# Side-chain substitutions in a minibinder against glutaredoxin 3

The starting design is an 82-residue minibinder that rests its first and fourth helices against bacterial glutaredoxin 3.

Target sequence: MTRIEIYSSPFCPFCWQARWLLHRKGVKAVKIPIRMYLGIKLPTRNLRQMVERSGGDHTVPQIFVDGKYLGTEEHLEQLEASGQLDDILQGRRPAPDPGV

Starting binder sequence: DSDNAVISYDEWVRKIAPAFRTLMSRHGFSAATTDQAIEEIADVAERDGGVTRAEVRRILLKYFPNDRDFVFFIVEFMFDDD

The predicted pose of the binder on its target:
């Protein structure tokens, strides 16, 4: 069983959309919260780790499969549209680099 | 959180409804239907000093009766902190 992680902030429609898609694929992602105050992401351990693991991307959501960076919500949707997402989420295929 | 948690009118109008409207638009739901649901939830929140998880779910199921799983899932996002 693969481990799916998603960094997510409150009231984030792209975060909700990504979590819904993952739910439809039958996986339960571990939510890693990115806290917000006055429209600014708080500089927490979670934020620092998300930015390090994504190679510098400060946006949410960021998705990881078995520790490997999958990408943002847009990348998740691209993988679904190309028919690759099921195999990636089930561990049958490695997550490609984002932007492929 | 508890079944008695409420979303205030201000929180609904300023934070949750805009995110919900964006999500519904991306999923191809009618803007008119979405706005009707948003306004009914806002009316309940204003009238009662807040709106509960059950009330939001009931109203959304009324406007989106063929999308139960989606409604149940999104309502949990509205009431649970990230």
């Amino acid at each position: 069983m693969t481990r799916i992680e998603i960094y997510s902030s409150p009231f984030c429609p792209f975060c909700w959309q990504a979590r819904w898609l993952l739910h439809r694929k039958g996986v339960k992602a571990v939510k890693i919260p990115i806290r917000m105050y006055l429209g600014i992401k708080l500089p927490t351990r979670n934020l620092r780790q998300m930015v390090e693991r994504s190679g510098g991307d400060h946006t949410v959501p960021q998705i990881f499969v078995d520790g490997k960076y999958l990408g943002t919500e847009e990348h998740l949707e691209q993988l679904e549209a190309s028919g690759q997402l099921d195999d990636i989420l089930q561990g049958r295929r490695p997550a490609p680099d984002p932007g492929v | 959180d508890s079944d008695n948690a409420v979303i205030s009118y201000d929180e609904w109008v300023r934070k949750i409804a805009p995110a919900f409207r964006t999500l519904m638009s991306r999923h191809g739901f009618s803007a008119a239907t979405t706005d009707q649901a948003i306004e009914e939830i806002a009316d309940v929140a204003e009238r009662d000093g807040g709106v509960t998880r059950a009330e939001v779910r009931r109203i959304l199921l009324k406007y989106f009766p063929n999308d139960r799983d989606f409604v149940f899932f999104i309502v949990e996002f509205m009431f649970d902190d990230d």

Binder helix 1 lies across the target's loop residue Phe11 and the helical residues Pro13, Phe14, Trp16 and Gln17, while its Arg26 forms a salt bridge with target Glu73. Helix 4 covers the target's Trp16, Arg19, Trp20 and His23.

All structures and outcomes here come from computation, and none from experiment. Each design is compared with the template, the best design up to that point.

## Design 1: D81A

Binder Asp81, at the end of helix 4, grazes target Lys31. With D81A, predicted affinity holds steady. The alanine just reaches target Pro10, and neither side chain appears to contribute much in this setting. The template is unchanged.

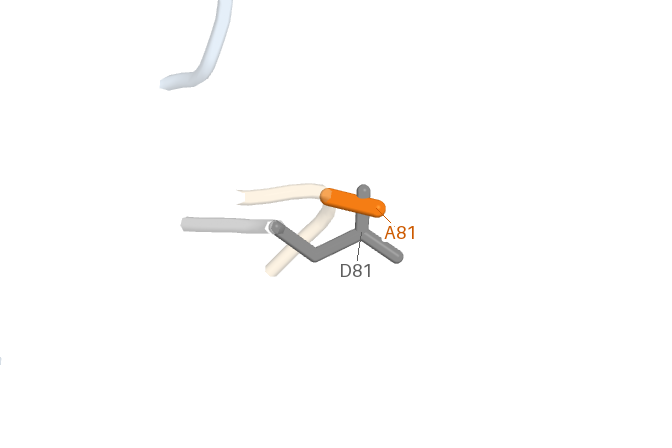
D81A, with the old side chain gray and the new one orange; target residues, blue in close-ups, are too distant to appear here. These views use one predicted model apiece and draw its polar contacts as dashes; the description keeps to bonds found in a majority of the models.

## Design 2: F20E

Binder Phe20, in helix 1, makes only glancing contact with target Trp16. F20E is a large loss for predicted binding and is dropped. Glutamate meets Trp16 just as lightly, so the contacts do not explain the result. The ring may support the binder's own fold, where a charge would be costly.

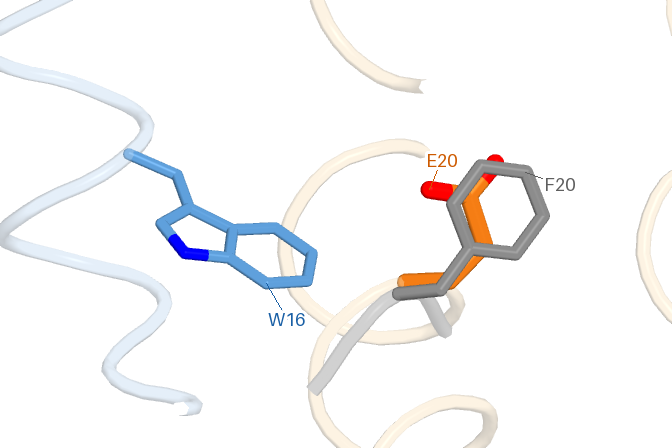
F20E beside target Trp16.

## Design 3: F73G

Binder Phe73, in helix 4, lies against target Arg19, Trp20 and His23. When binding is computed for F73G, the result is a large loss relative to the template. The variant cannot be placed reliably on the target. Glycine removes the whole ring and may also loosen the helix, and Phe73 stays.

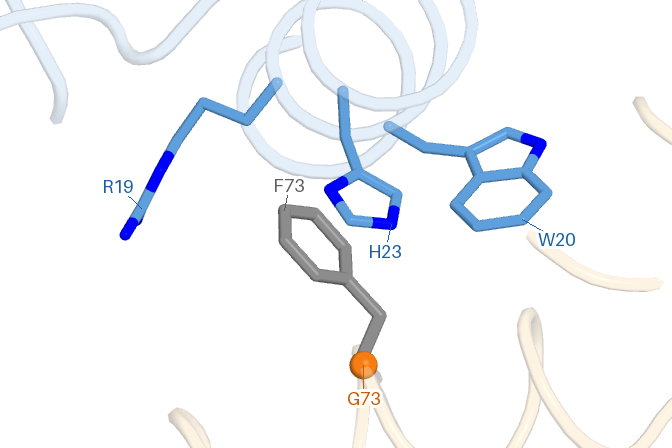
F73G superimposed on the template's pose, with target Arg19, Trp20 and His23.

## Design 4: A19I

Binder Ala19, in helix 1, nestles among target Phe11, Pro13 and Trp16. Modelled in the complex, the A19I variant seems a weaker binder and is set aside.

Isoleucine keeps Phe11 and Pro13 but loses Trp16, and other contacts shift. Binder Leu23 gains target Pro13, and binder His27 and Phe70 gain Trp16. Meanwhile, binder Thr22 leaves Pro13, Phe77 leaves target Arg19, and Arg26 loses its salt bridge. The branched side chain probably does not fit without displacing its neighbours.

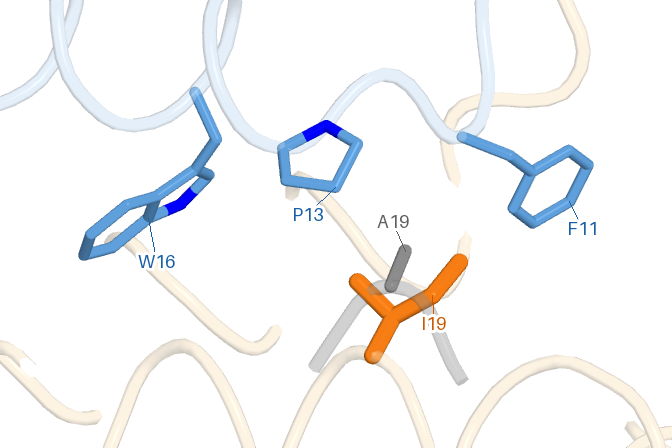
A19I among target Phe11, Pro13 and Trp16.

## Design 5: F77E

Binder Phe77, in helix 4, touches target Trp16 and Arg19. The F77E variant is predicted to bind more tightly than the template. Glutamate preserves these contacts and adds a salt bridge to Arg19, suggesting that a complementary charge suits this spot better than a ring. F77E is carried forward.

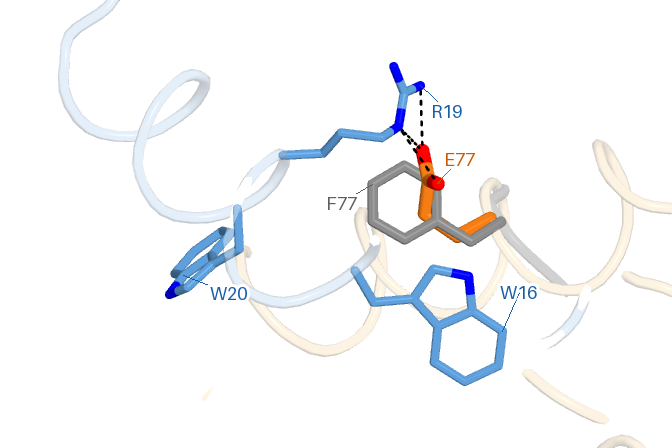
F77E with target Trp16, Arg19 and Trp20.

## Design 6: A19E

A19E replaces the binder's methyl group between target Phe11, Pro13 and Trp16 with an acidic side chain. It lowers predicted affinity, so alanine remains. Glutamate reaches the same residues, but likely pays for burying a charge among nonpolar rings. Together with A19I, this points to a site suited to a small side chain.

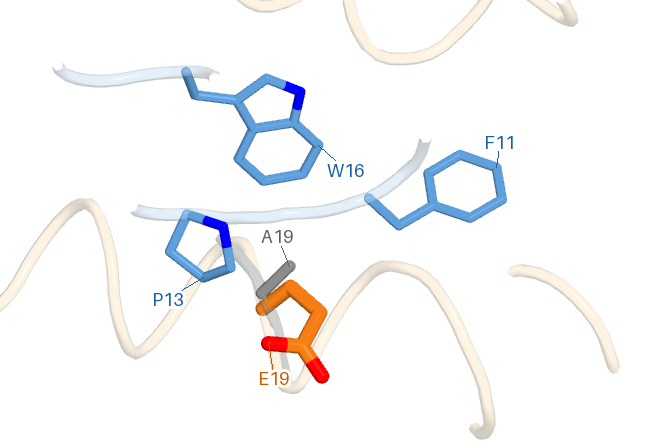
A19E among target Phe11, Pro13 and Trp16.

## Design 7: L23G

Binder Leu23, in helix 1, rests on target Trp16 and Gln17. With L23G, predicted affinity falls. Glycine loses these contacts and only brushes target Pro13. Reduced packing and a more flexible helix are both plausible causes, and leucine is retained.

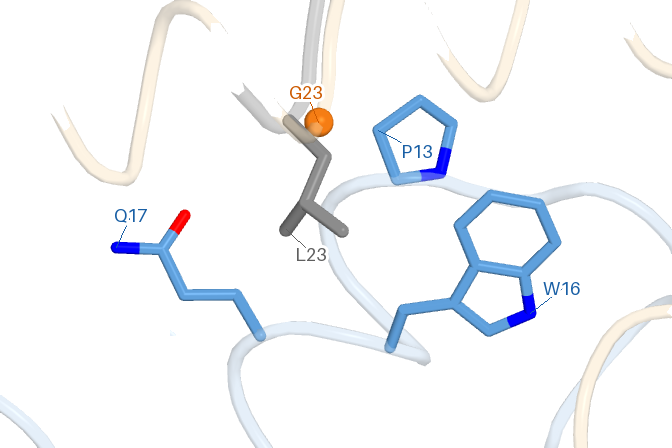
L23G with target Pro13, Trp16 and Gln17.

## Design 8: I16V

Binder Ile16, in helix 1, leans against target Phe11. I16V is neutral for predicted binding and is not adopted. Valine still reaches Phe11, so the extra carbon seems dispensable. A salt bridge also appears between binder Asp82 and target Lys31, without evident benefit.

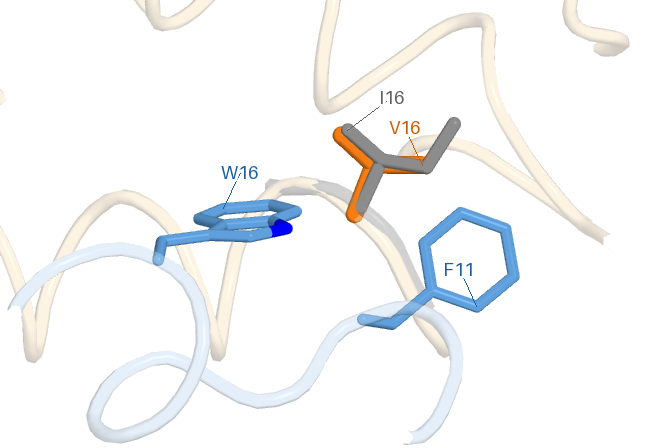
I16V near target Phe11 and Trp16.

## Design 9: H27E

Binder His27, in helix 1, contacts target Gln17 and Trp20 in the current template. When binding is computed for H27E, the result is a gain. Glutamate gives up Trp20 and hydrogen-bonds to Gln17. The benefit could come either from that bond or from removing a poorly suited histidine. H27E joins F77E in the template.

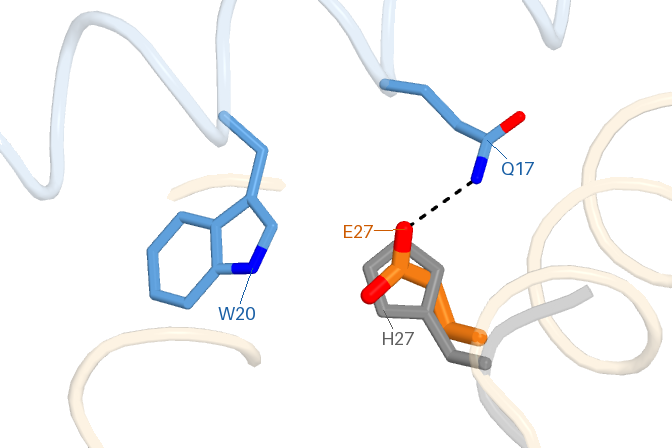
H27E beside target Gln17 and Trp20.

## Design 10: F73I

F73I puts a branched aliphatic group in place of the binder ring that spans target Arg19, Trp20 and His23. The variant is predicted to bind far less tightly than the template and is discarded.

Isoleucine keeps Trp20 and His23 but misses Arg19. Binder Met78 gains contact with target Trp16, and binder Asp80 forms a backbone hydrogen bond to target Lys31, but these do not compensate. Hydrophobicity alone appears insufficient without the ring's reach and flat face.

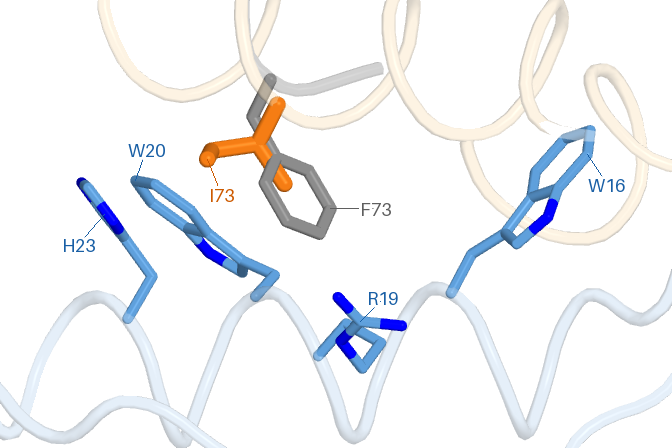
F73I with target Trp16, Arg19, Trp20 and His23.

## Design 11: F73K

F73K offers a long, positively charged side chain to the same target patch of Arg19, Trp20 and His23. It sharply lowers predicted affinity, and the binder keeps Phe73. Lysine reaches the whole patch, and binder Met78 again meets target Trp16. However, the new charge lies close to Arg19, so repulsion probably adds to the cost of losing the ring.

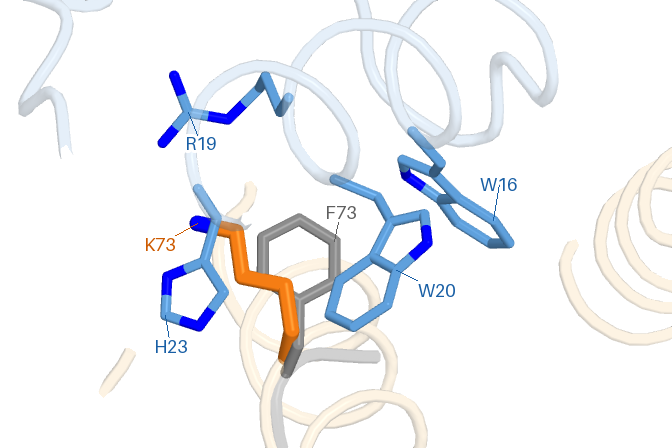
F73K with target Trp16, Arg19, Trp20 and His23.

## Design 12: E27G

Binder Glu27 hydrogen-bonds to target Gln17. With E27G, predicted affinity holds steady, although glycine has no persistent contact with the target. The earlier gain from H27E may therefore owe more to removing histidine than to forming the bond. The template keeps Glu27.

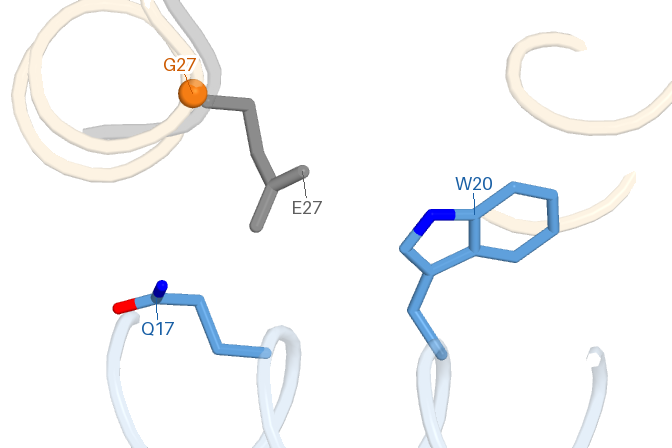
E27G near target Gln17 and Trp20.

## Design 13: D82Q

Asp82, the binder's terminal loop residue, forms a salt bridge with target Lys31 in the current template. D82Q is a gain for predicted binding.

Glutamine itself only skims target Phe11. However, binder Asp81 now lies against target Pro10 and hydrogen-bonds to the Phe11 backbone, while binder Met78 meets target Trp16. The benefit seems indirect, with the end of helix 4 settling more closely onto the target. D82Q enters the template alongside H27E/F77E.

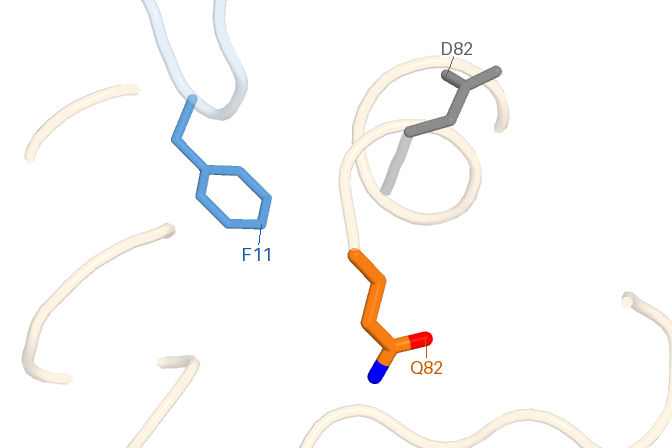
D82Q near target Phe11, with the previous binder superimposed on the new pose.

## Design 14: F73E

Binder Phe73 still covers target Arg19, Trp20 and His23. When binding is computed for F73E, the result is a large loss, and the substitution is rejected. No dependable binding arrangement emerges. Although an acid could in principle pair with Arg19, it apparently cannot replace the aromatic packing.

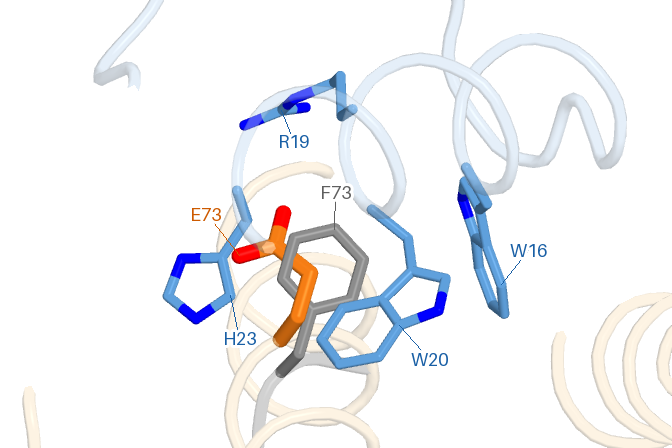
F73E with target Trp16, Arg19, Trp20 and His23.

## Design 15: L23I

L23I moves the branch point of the binder side chain that rests on target Trp16 and Gln17. Modelled in the complex, the variant seems no different as a binder. Isoleucine keeps the same contacts, which, considered with L23G, suggests that nonpolar bulk matters more than exact shape. Leu23 stays.

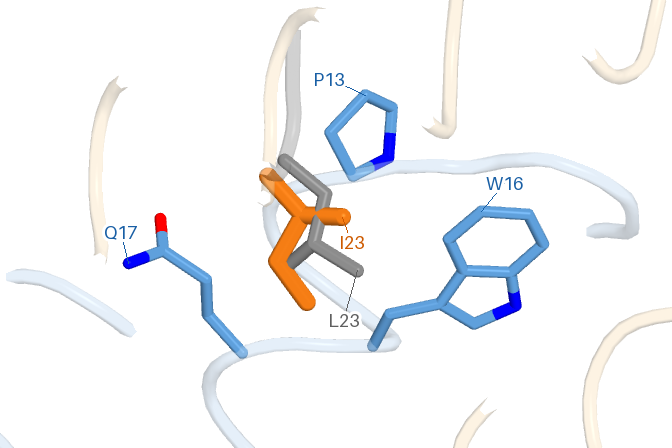
L23I with target Pro13, Trp16 and Gln17.

## Design 16: T22F

Binder Thr22, in helix 1, touches target Pro13. The T22F variant is predicted to bind about as tightly as the template and is not kept. The ring contacts target Phe14 as well as Pro13, and binder Glu27 no longer sits near the like charge of target Glu77. Why these changes bring no gain is unclear from the contacts.

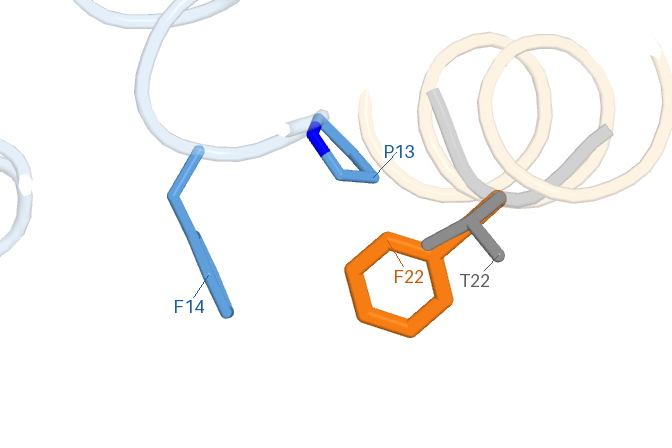
T22F beside target Pro13 and Phe14.

## Design 17: F20W

F20W enlarges the binder ring that grazes target Trp16. It leaves predicted affinity essentially unchanged, and Phe20 remains. Tryptophan's contact is equally slight. Tolerance of another aromatic residue, but not of glutamate, fits a structural role within the binder.

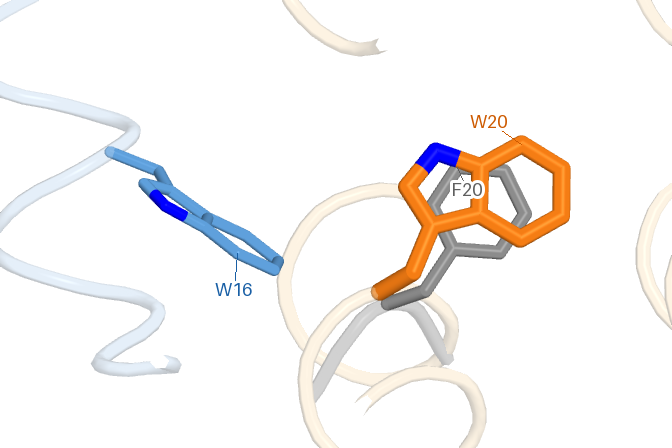
F20W beside target Trp16.

## Design 18: I16V

I16V again shortens the binder side chain against target Phe11, now in the H27E/F77E/D82Q template. Predicted affinity holds steady, and Ile16 is retained. Valine maintains the contact, which seems sufficient in either background. Binder Glu27 also loses its proximity to target Glu77, again with no apparent benefit.

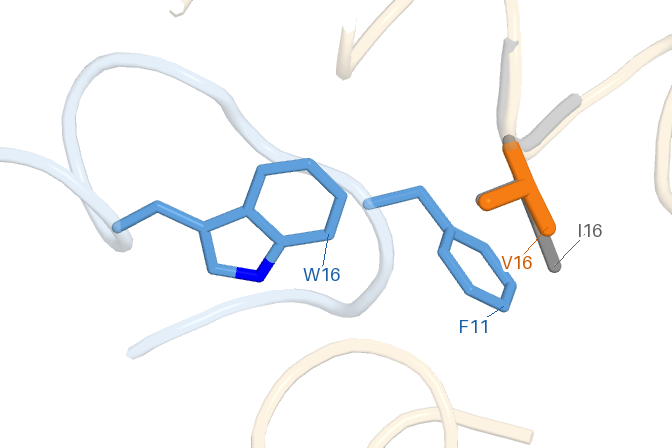
I16V with target Phe11 and Trp16.

## What the target wants from a binder

The best design overall is H27E/F77E/D82Q. Its interface is modelled with confidence, and its predicted binding is far better than that of the starting design.

Final binder sequence: DSDNAVISYDEWVRKIAPAFRTLMSREGFSAATTDQAIEEIADVAERDGGVTRAEVRRILLKYFPNDRDFVFFIVEEMFDDQ

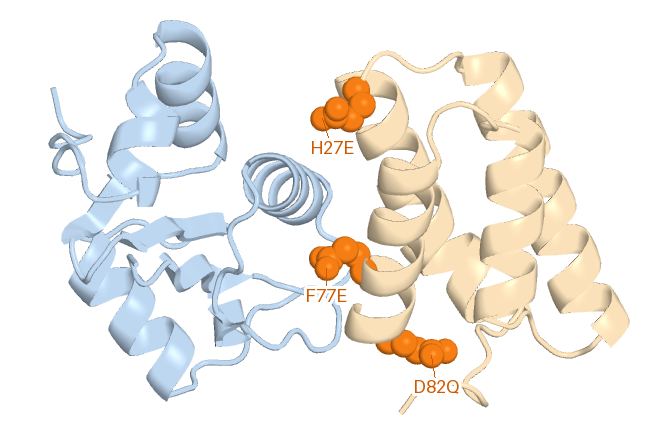
The final complex, with the target pale blue, the binder pale orange and the H27E/F77E/D82Q side chains as orange spheres.

On helix 4, the predictions favor phenylalanine at binder position 73, spanning target Arg19, Trp20 and His23. Glycine, isoleucine, lysine and glutamate all fare far worse there. The acidic partner for Arg19 is better placed at binder position 77. At position 82, glutamine is preferred to aspartate, possibly because it lets the helix end approach the target's Pro10 and Phe11.

On helix 1, the predictions favor a small residue such as alanine at position 19, leucine or isoleucine at 23, and an aromatic residue at 20. Position 16 accepts isoleucine or valine, and 22 accepts threonine or phenylalanine. At 27, glutamate improves on histidine, and glycine serves about as well as glutamate. The substitutions to avoid are those that add bulk or charge at 19, put an acid at 20, strip the side chain from 23 or remove the ring from 73.